# Design review: a minibinder against ribosomal protein bS6

The target was bS6 from Actinomycetota, a protein of the small ribosomal subunit. Its sequence was: MRPYEIVVILDAHLEEAAVQAVINRTGELLSASGGQLTRADKWGKRRLAYEIDHRSEGYYLLMEVSVEPDAVSELDRSLRLTEGVVRHKIVRMPEHSGARAARPRADEPALAGPEHTE

The site was a face of the target's β-sheet and a neighbouring loop. The starting design was a helical minibinder of 70 residues: SRAERVRRAIEGPLREIRRERDPRAKKRLYLVLAVELQEGIARERDPEVRRVFRRAARYVERRIKELQAQ

Computed backbone of the complex, before any changes:
Amino acid sequence: MRPYEIVVILDAHLEEAAVQAVINRTGELLSASGGQLTRADKWGKRRLAYEIDHRSEGYYLLMEVSVEPDAVSELDRSLRLTEGVVRHKIVRMPEHSGARAARPRADEPALAGPEHTE
Amino acid sequence: SRAERVRRAIEGPLREIRRERDPRAKKRLYLVLAVELQEGIARERDPEVRRVFRRAARYVERRIKELQAQ
């Protein structure tokens, strides 16, 4: 089992229950392959760092998982096919013992305050 | 130009990420930015703006790899 970090941008209009369903489904897929979902951090709705053609915000979800490397492509495929997932990225974590999840400052906007007018 | 505005909008978050002391938190912030840049590449029609996104994405991916090698 190897640790991975997953960043997911979800449709900003999803209800909380739908966000939770993505987390639950991820946990079920991992459990079926002998892995586990070790942390899920809901950063919530954020404006994108810059405007891109009619998309101004998304719901940000960060997950830490433990999974066999040969099952990562199945996890990747599942996220690509999940309704409401706009974009995701899976990155392998280092093997060292720094397994304690960083405390994110996710309450800040993804774009650091360029709109501060005074 | 639009490409200049996008470049400036990316530079602020990059400066803040560089100031993060915790390597794991820094990596997470780069990962979030990488996802946003990939969305920009996928949706942007202006080749000059897309080039700005691609350059920034390459930089961020390199930083993530450096943090993973520790």

On the target, Val7, Ile9, Trp43, Tyr60, Leu62 and Val91 formed a largely hydrophobic surface, accompanied by charged Glu5, Glu64, Arg87 and Lys89, while the loop presented Tyr50 and Ile52. The binder laid its second helix across this site, with support from its third.

All structures were predicted, and every effect on binding was a computational judgement of the modelled interface, never a measurement. Each round mutated the best binder so far, called the working design.

1. The binder bearing Leu31→Ala was predicted to engage the target more tightly than the starting design. In helix 2, Leu31 had lain against target Glu5, Val7, Lys89 and Val91, whereas alanine touched only Val91. The binder shifted, bringing its Arg24 against target Met93 and its Lys27 against target Val91 and the Arg92 backbone. The smaller side chain probably let the helix settle more favourably on the sheet. This variant became the working design.

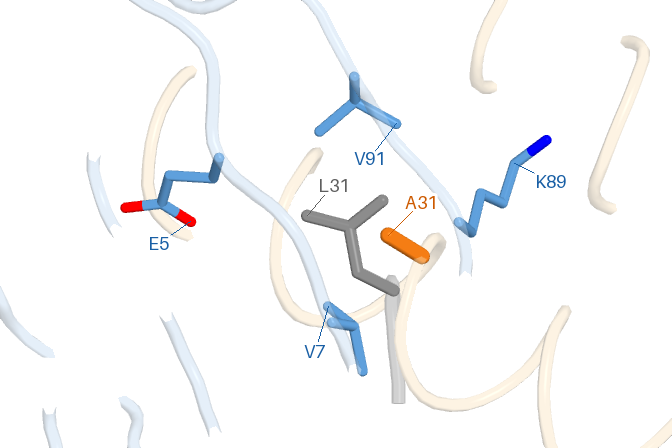
Leu31→Ala beside target Glu5, Val7, Lys89 and Val91, with the old side chain in gray, the new one in orange and target residues in blue. Only one of the repeated predictions is pictured each time, with dashes for its possible hydrogen bonds; the discussion ignores those that don't recur across predictions.

2. With Arg5→Phe + Arg28→His, computed binding came out far weaker than for the working design, and the binder could not be placed reliably. Arg5, in helix 1, had made no lasting contact, but Arg28, in helix 2, had formed salt bridges with target Glu5 and Glu64 and rested on Trp43 and Leu62. Shorter, mostly neutral histidine was the likelier cause, although the mutations were not separated. Neither was kept.

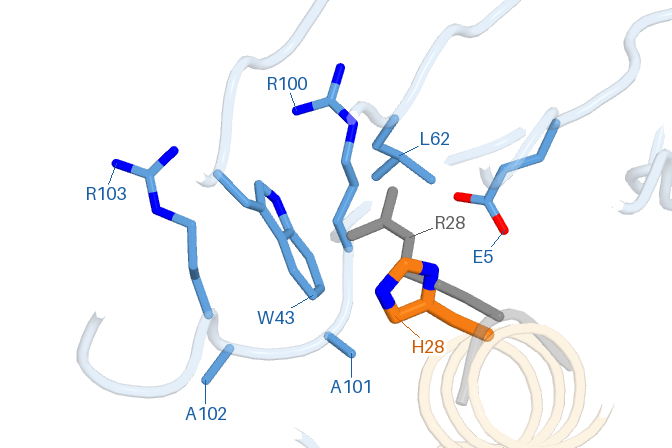
Arg28→His with target Glu5, Trp43 and Leu62.

3. Arg24→His + Glu36→Asn, both in helix 2, appeared to leave predicted affinity lower and were dropped. Histidine replaced salt bridges to target Glu5 and Glu64 with a hydrogen bond to Glu5. Asparagine kept the hydrogen bond to target Tyr60 but no longer packed against its ring. Either the lost charge pairing or the shorter reach at position 36 could have been responsible.

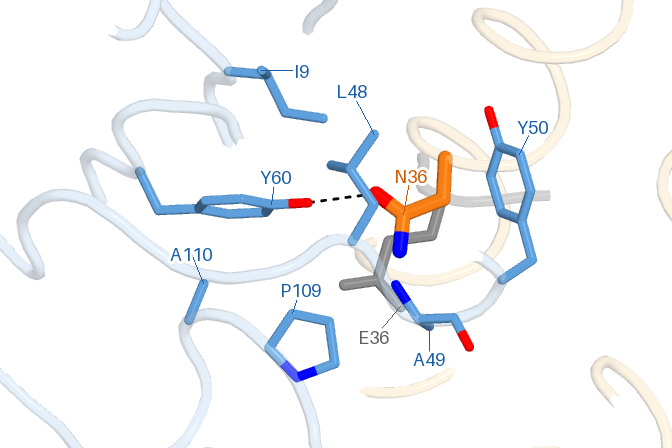
Glu36→Asn with target Leu48, Ala49, Tyr50 and Tyr60.

4. The modelled effect of Leu33→Phe was reduced engagement relative to the working design. Leucine in helix 2 had only grazed target Tyr50, while phenylalanine pressed against both Ala49 and Tyr50. Binder Ala31 meanwhile lost contact with target Val91, suggesting that extra bulk at the loop disturbed the helix's seating on the sheet. Leucine stayed.

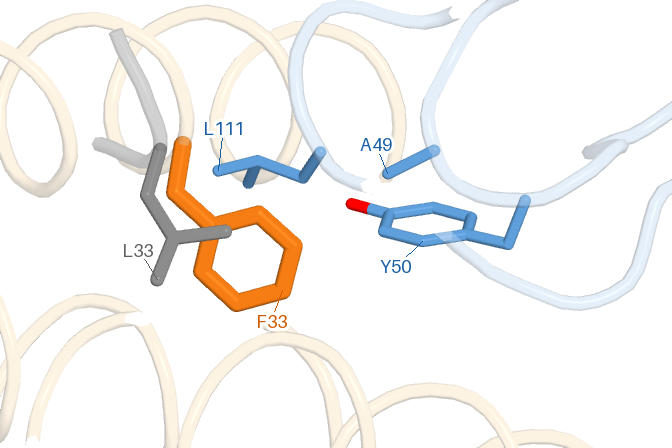
Leu33→Phe with target Ala49, Tyr50 and Leu111.

5. Arg43→Tyr gave a binder expected to bind more weakly than the working design, and it was set aside. Late in helix 2, arginine had brushed target Ile52, Asp53 and Ser56, and tyrosine made similarly faint contact with target Ile52, Asp53 and Arg87. These contacts did not explain the loss, although a positive charge near the target's Asp53 may have been useful.

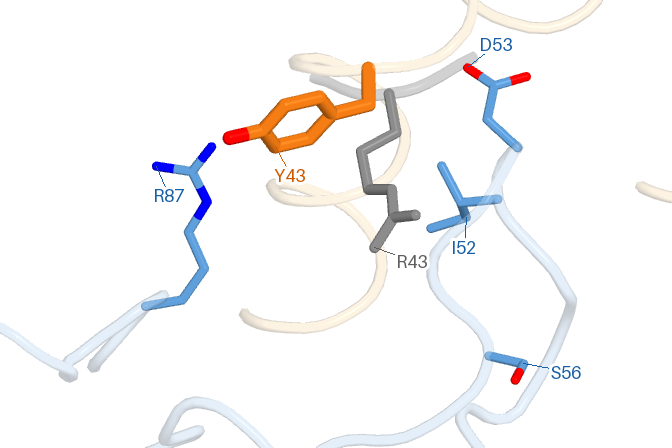
Arg43→Tyr with target Ile52, Asp53, Ser56 and Arg87.

6. The binder bearing Ala34→Arg + Phe53→Leu was predicted to engage far less tightly than the working design, with no dependable bound arrangement. Ala34, in helix 2, had touched target Lys89, and Phe53, in helix 3, had met target Tyr50 and Ile52. Arginine may have crowded and repelled the lysine, while leucine may have covered the loop less well. Both were discarded.

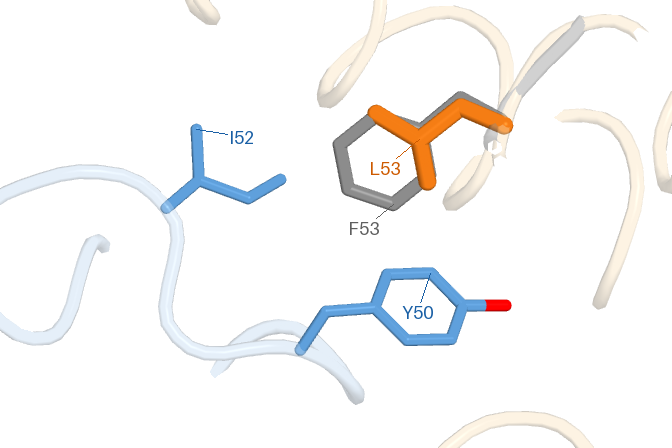
Phe53→Leu with target Tyr50 and Ile52, the variant superimposed on the earlier design's pose.

7. With Arg43→Ser, modelled binding came out weaker than for the working design, so arginine remained. Serine kept only a glancing contact with target Ile52 and no longer reached Asp53 or Ser56. Both a large and a small neutral replacement had now fared worse, which suggested that arginine's charge mattered even without close contact.

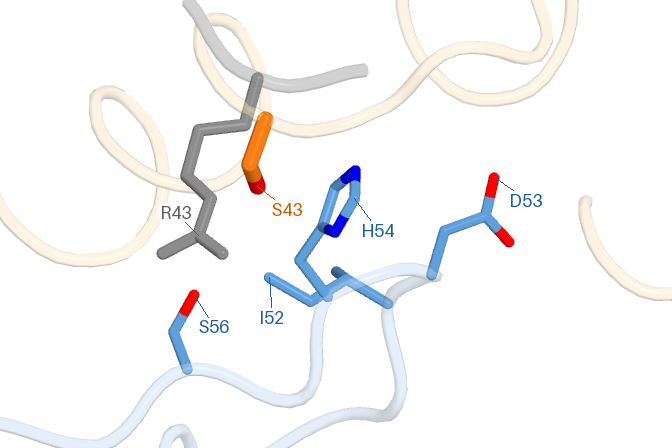
Arg43→Ser with target Ile52, Asp53, His54 and Ser56.

8. Ile64→Val seemed to leave computed affinity lower and was not kept. In helix 3, isoleucine had leaned on target Lys89, whereas valine, one carbon smaller, scarcely reached Lys89 or Val91. The binder shifted and gained a backbone hydrogen bond from its Gly40 to target Tyr50, which apparently did not make up for the looser packing.

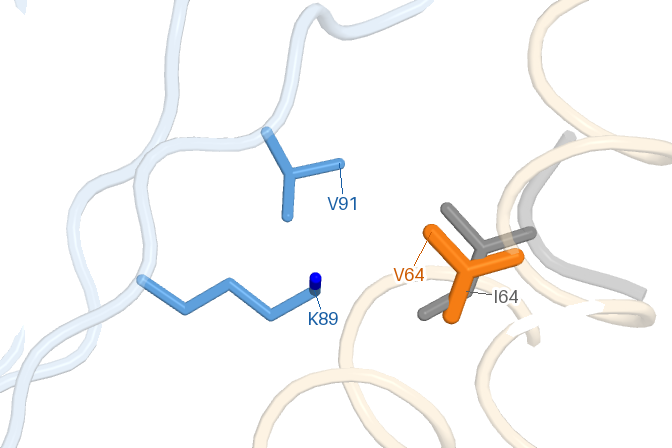
Ile64→Val with target Lys89 and Val91.

9. The predicted effect of Pro23→Lys + Gln68→Glu was improved engagement, and both mutations entered the working design. Position 23, in helix 2, had no consistent target contact before or after. In helix 3, Glu68 kept the backbone hydrogen bond to target Arg92 and added packing and a further hydrogen bond to that residue's backbone. Binder Ile64 also reached target Val91. Firmer attachment at this strand was a plausible explanation, but removing proline could also have helped helix 2.

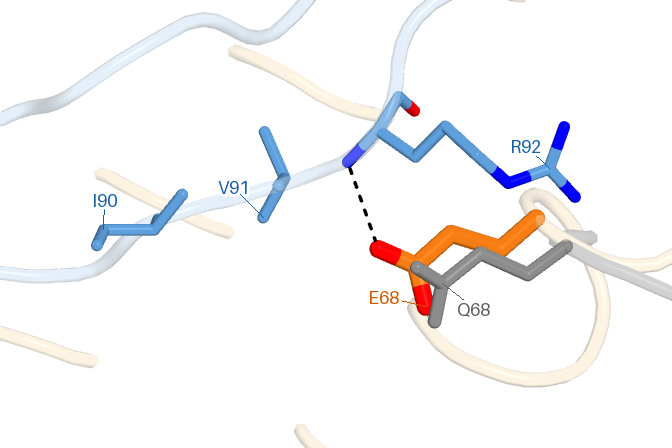
Gln68→Glu with target Ile90, Val91 and Arg92.

10. Val35→Ala produced a binder computed to bind more weakly than the working design. From the middle of helix 2, valine had nestled among target Val7, Ile9, His88 and Lys89, of which alanine reached only Ile9. New contacts by binder Val32 and Ala34 apparently could not replace that hydrophobic filling, and valine was retained.

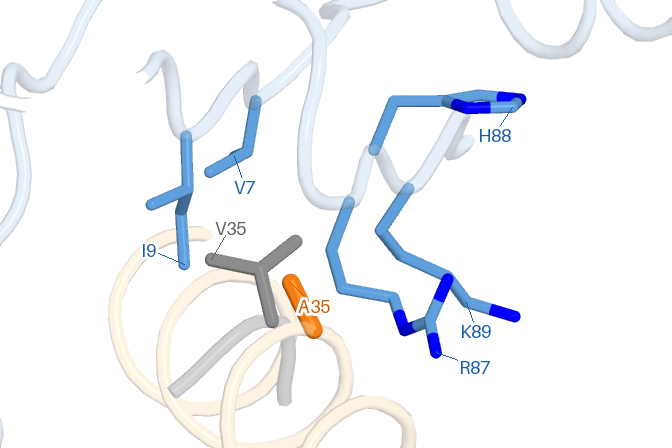
Val35→Ala with target Val7, Ile9, Arg87, His88 and Lys89.

11. The binder bearing Ala34→Asp + Leu37→Phe was modelled as engaging less tightly than the working design and was set aside. Both helix 2 positions gained contacts: aspartate formed a salt bridge with target Lys89, and phenylalanine lay against target Tyr50, which leucine had only skimmed. However, binder Glu61 lost its own salt bridge to that lysine, and binder Gly40 lost its backbone hydrogen bond to that tyrosine. The new contacts may simply have displaced existing ones.

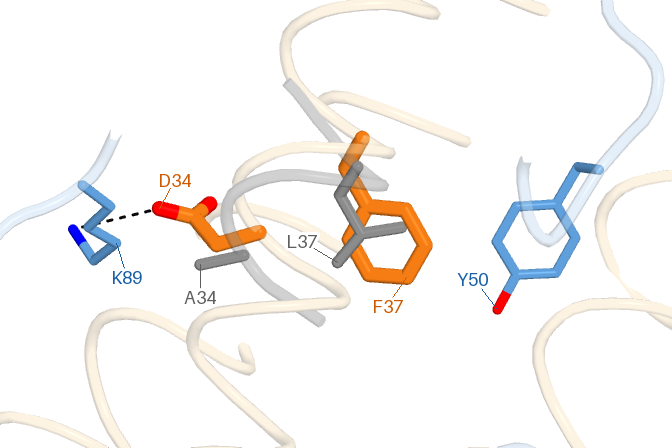
Ala34→Asp + Leu37→Phe with target Tyr50 and Lys89.

12. With Ala34→Asp + Gly40→Ala, predicted binding came out stronger than for the working design, and both were carried forward. Asp34 again paired with target Lys89. Ala40 packed against target Tyr50 in place of glycine's backbone hydrogen bond, and alanine may also have steadied helix 2. The contrast with round 11 showed that the accompanying mutation mattered, but the aspartate's own contribution remained unresolved.

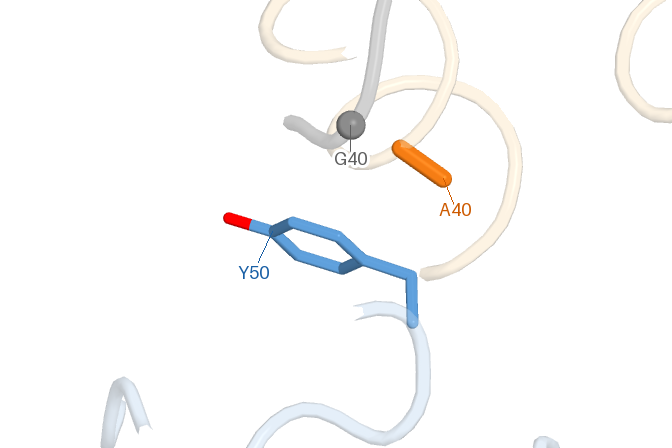
Gly40→Ala with target Tyr50.

13. Arg24→Val + Val35→Tyr appeared to leave modelled affinity far lower, and no trustworthy complex emerged. Valine could not reproduce Arg24's salt bridge with target Glu5, and tyrosine was probably too large for the space over target Val7 and Ile9. Either change could have done the damage, and neither was kept.

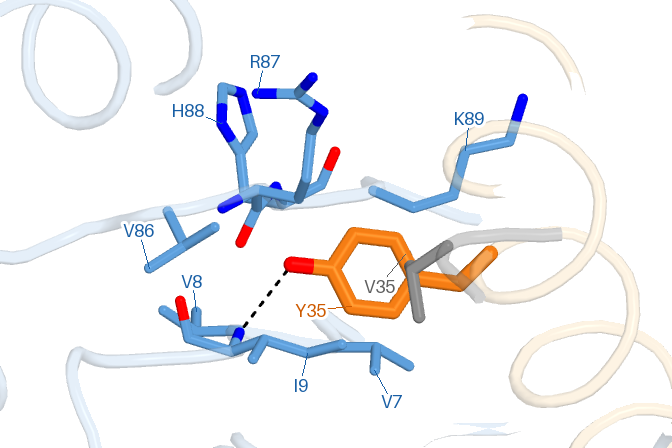
Val35→Tyr with target Val7, Ile9, Arg87, His88 and Lys89.

14. Phe53→Tyr left computed engagement comparable to that of the working design. Phenylalanine had rested on target Tyr50, while tyrosine only brushed it, and binder Arg2 lost a contact with target Ile52. These loop contacts seemed to tolerate some loosening, but the added hydroxyl brought no advantage, so phenylalanine stayed.

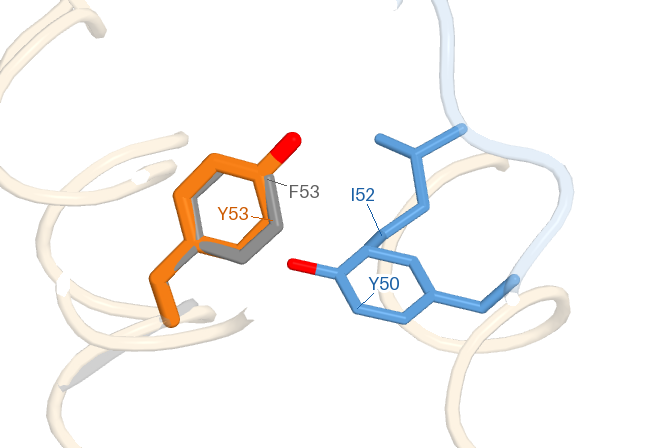
Phe53→Tyr with target Tyr50 and Ile52, the old binder superimposed on the new pose.

15. Glu4→Arg + Ala31→Leu gave a binder predicted to bind far more weakly than the working design, and both were dropped. Position 4, in helix 1, made no stable contact in either form. Leu31 regained its original contacts with target Glu5, Val7, Lys89 and Val91, but the binder moved and its Arg24 lost the salt bridge to target Glu5. Together with round 1, this implicated bulk at position 31, though Arg4 may have added to the loss.

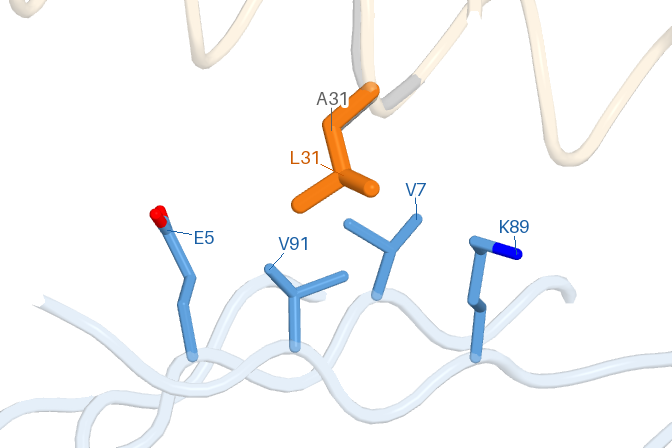
Ala31→Leu with target Glu5, Val7, Lys89 and Val91, the old binder superimposed on the new pose.

16. The binder bearing Lys27→Met was expected to engage the target more tightly and became the working design. In helix 2, methionine preserved the packing against target Val91 and Met93 but gave up the hydrogen bond to the Arg92 backbone. An uncharged, flexible side chain probably suited this hydrophobic patch better. The binder also shifted: its Arg43 gained a salt bridge with target Asp53, its Asp34 lost one with target Lys89, and its Ala40 left target Tyr50.

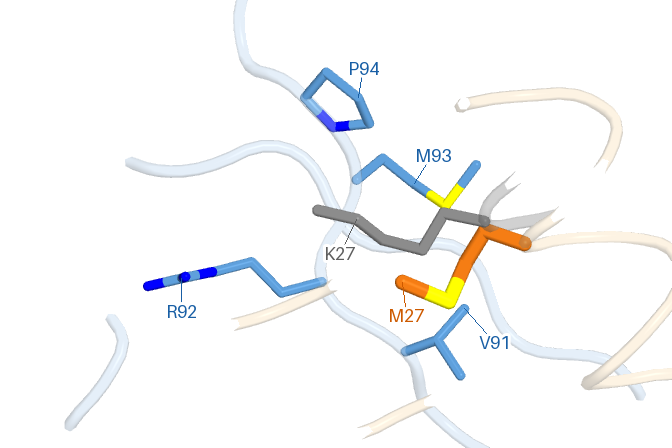
Lys27→Met with target Val91, Arg92, Met93 and Pro94.

17. With Arg28→Tyr + Phe53→Tyr, computed binding came out far weaker than for the working design, and neither was adopted. Tyr28 still covered target Trp43 and Leu62 but could not form arginine's salt bridges to Glu5 and Glu64. The binder moved, and its Arg24 and Arg43 lost salt bridges too. Position 53 kept its contact with target Ile52, and tyrosine there had been tolerated in round 14, so losing Arg28 was the more probable cause.

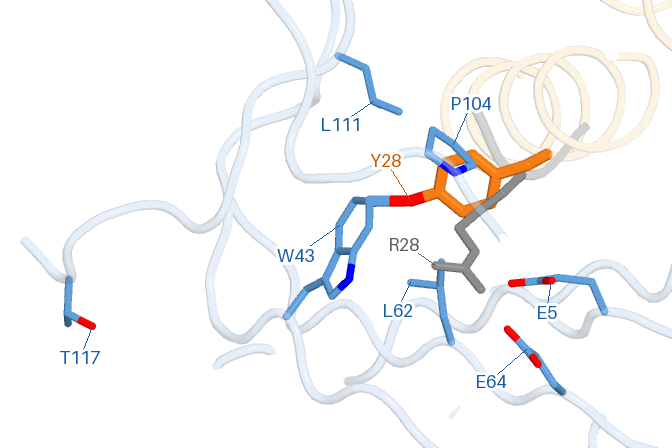
Arg28→Tyr with target Glu5, Trp43, Leu62 and Glu64.

18. Met27→Arg + Gln38→Leu seemed to leave predicted affinity lower and were discarded. Arginine restored the hydrogen bond to the backbone of target Arg92 but placed a like charge beside that residue. Position 38, in helix 2, hardly touched target Arg87 in either form. The binder shifted, and its Arg43 and Glu61 lost their salt bridges. Repulsion at position 27 would fit round 16, although it was not isolated here.

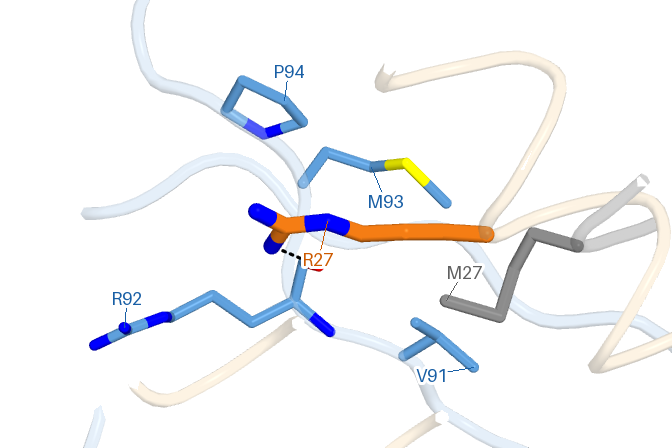
Met27→Arg with target Val91, Arg92, Met93 and Pro94.

The best design was that of round 16, carrying Pro23→Lys + Lys27→Met + Leu31→Ala + Ala34→Asp + Gly40→Ala + Gln68→Glu. It was predicted to bind far better than the start, with a confidently modelled interface. Its sequence was: SRAERVRRAIEGPLREIRRERDKRAKMRLYAVLDVELQEAIARERDPEVRRVFRRAARYVERRIKELEAQ

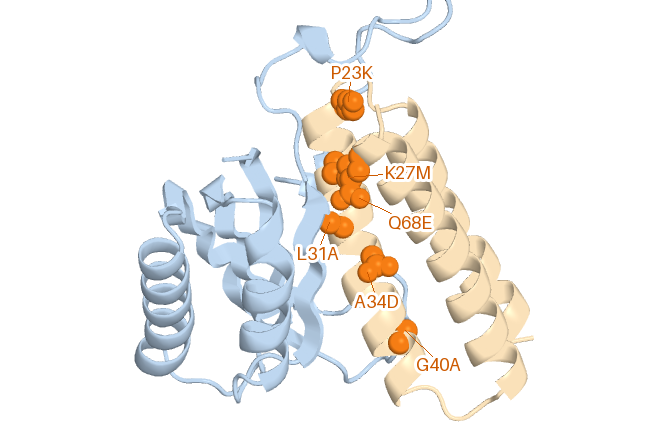
The final complex, with the target in pale blue, the binder in pale orange and side chains that differ from the start as orange spheres.

The predictions favoured a second helix fitted closely to the target's sheet. That meant a small residue at binder position 31, valine at 35 over target Val7 and Ile9, and uncharged methionine at 27 against target Val91 and Met93. Single mutations supported each of these, as well as arginine at binder position 43, near target Asp53, and isoleucine over valine at 64 in helix 3.

Paired mutations gave less direct support to binder arginines at 24 and especially 28, facing the acidic patch of target Glu5 and Glu64, and to binder Glu36 beside target Tyr60. Binder Glu68, against target Arg92, was favoured only together with Lys23, and binder Asp34 only together with Ala40. The predictions argued against bulk at binder position 31, phenylalanine at 33, shrinking or greatly enlarging 35, positive charge at 27 and removing the interface arginines. Extra local contact was often no advantage when it came at the expense of contacts elsewhere along the helix.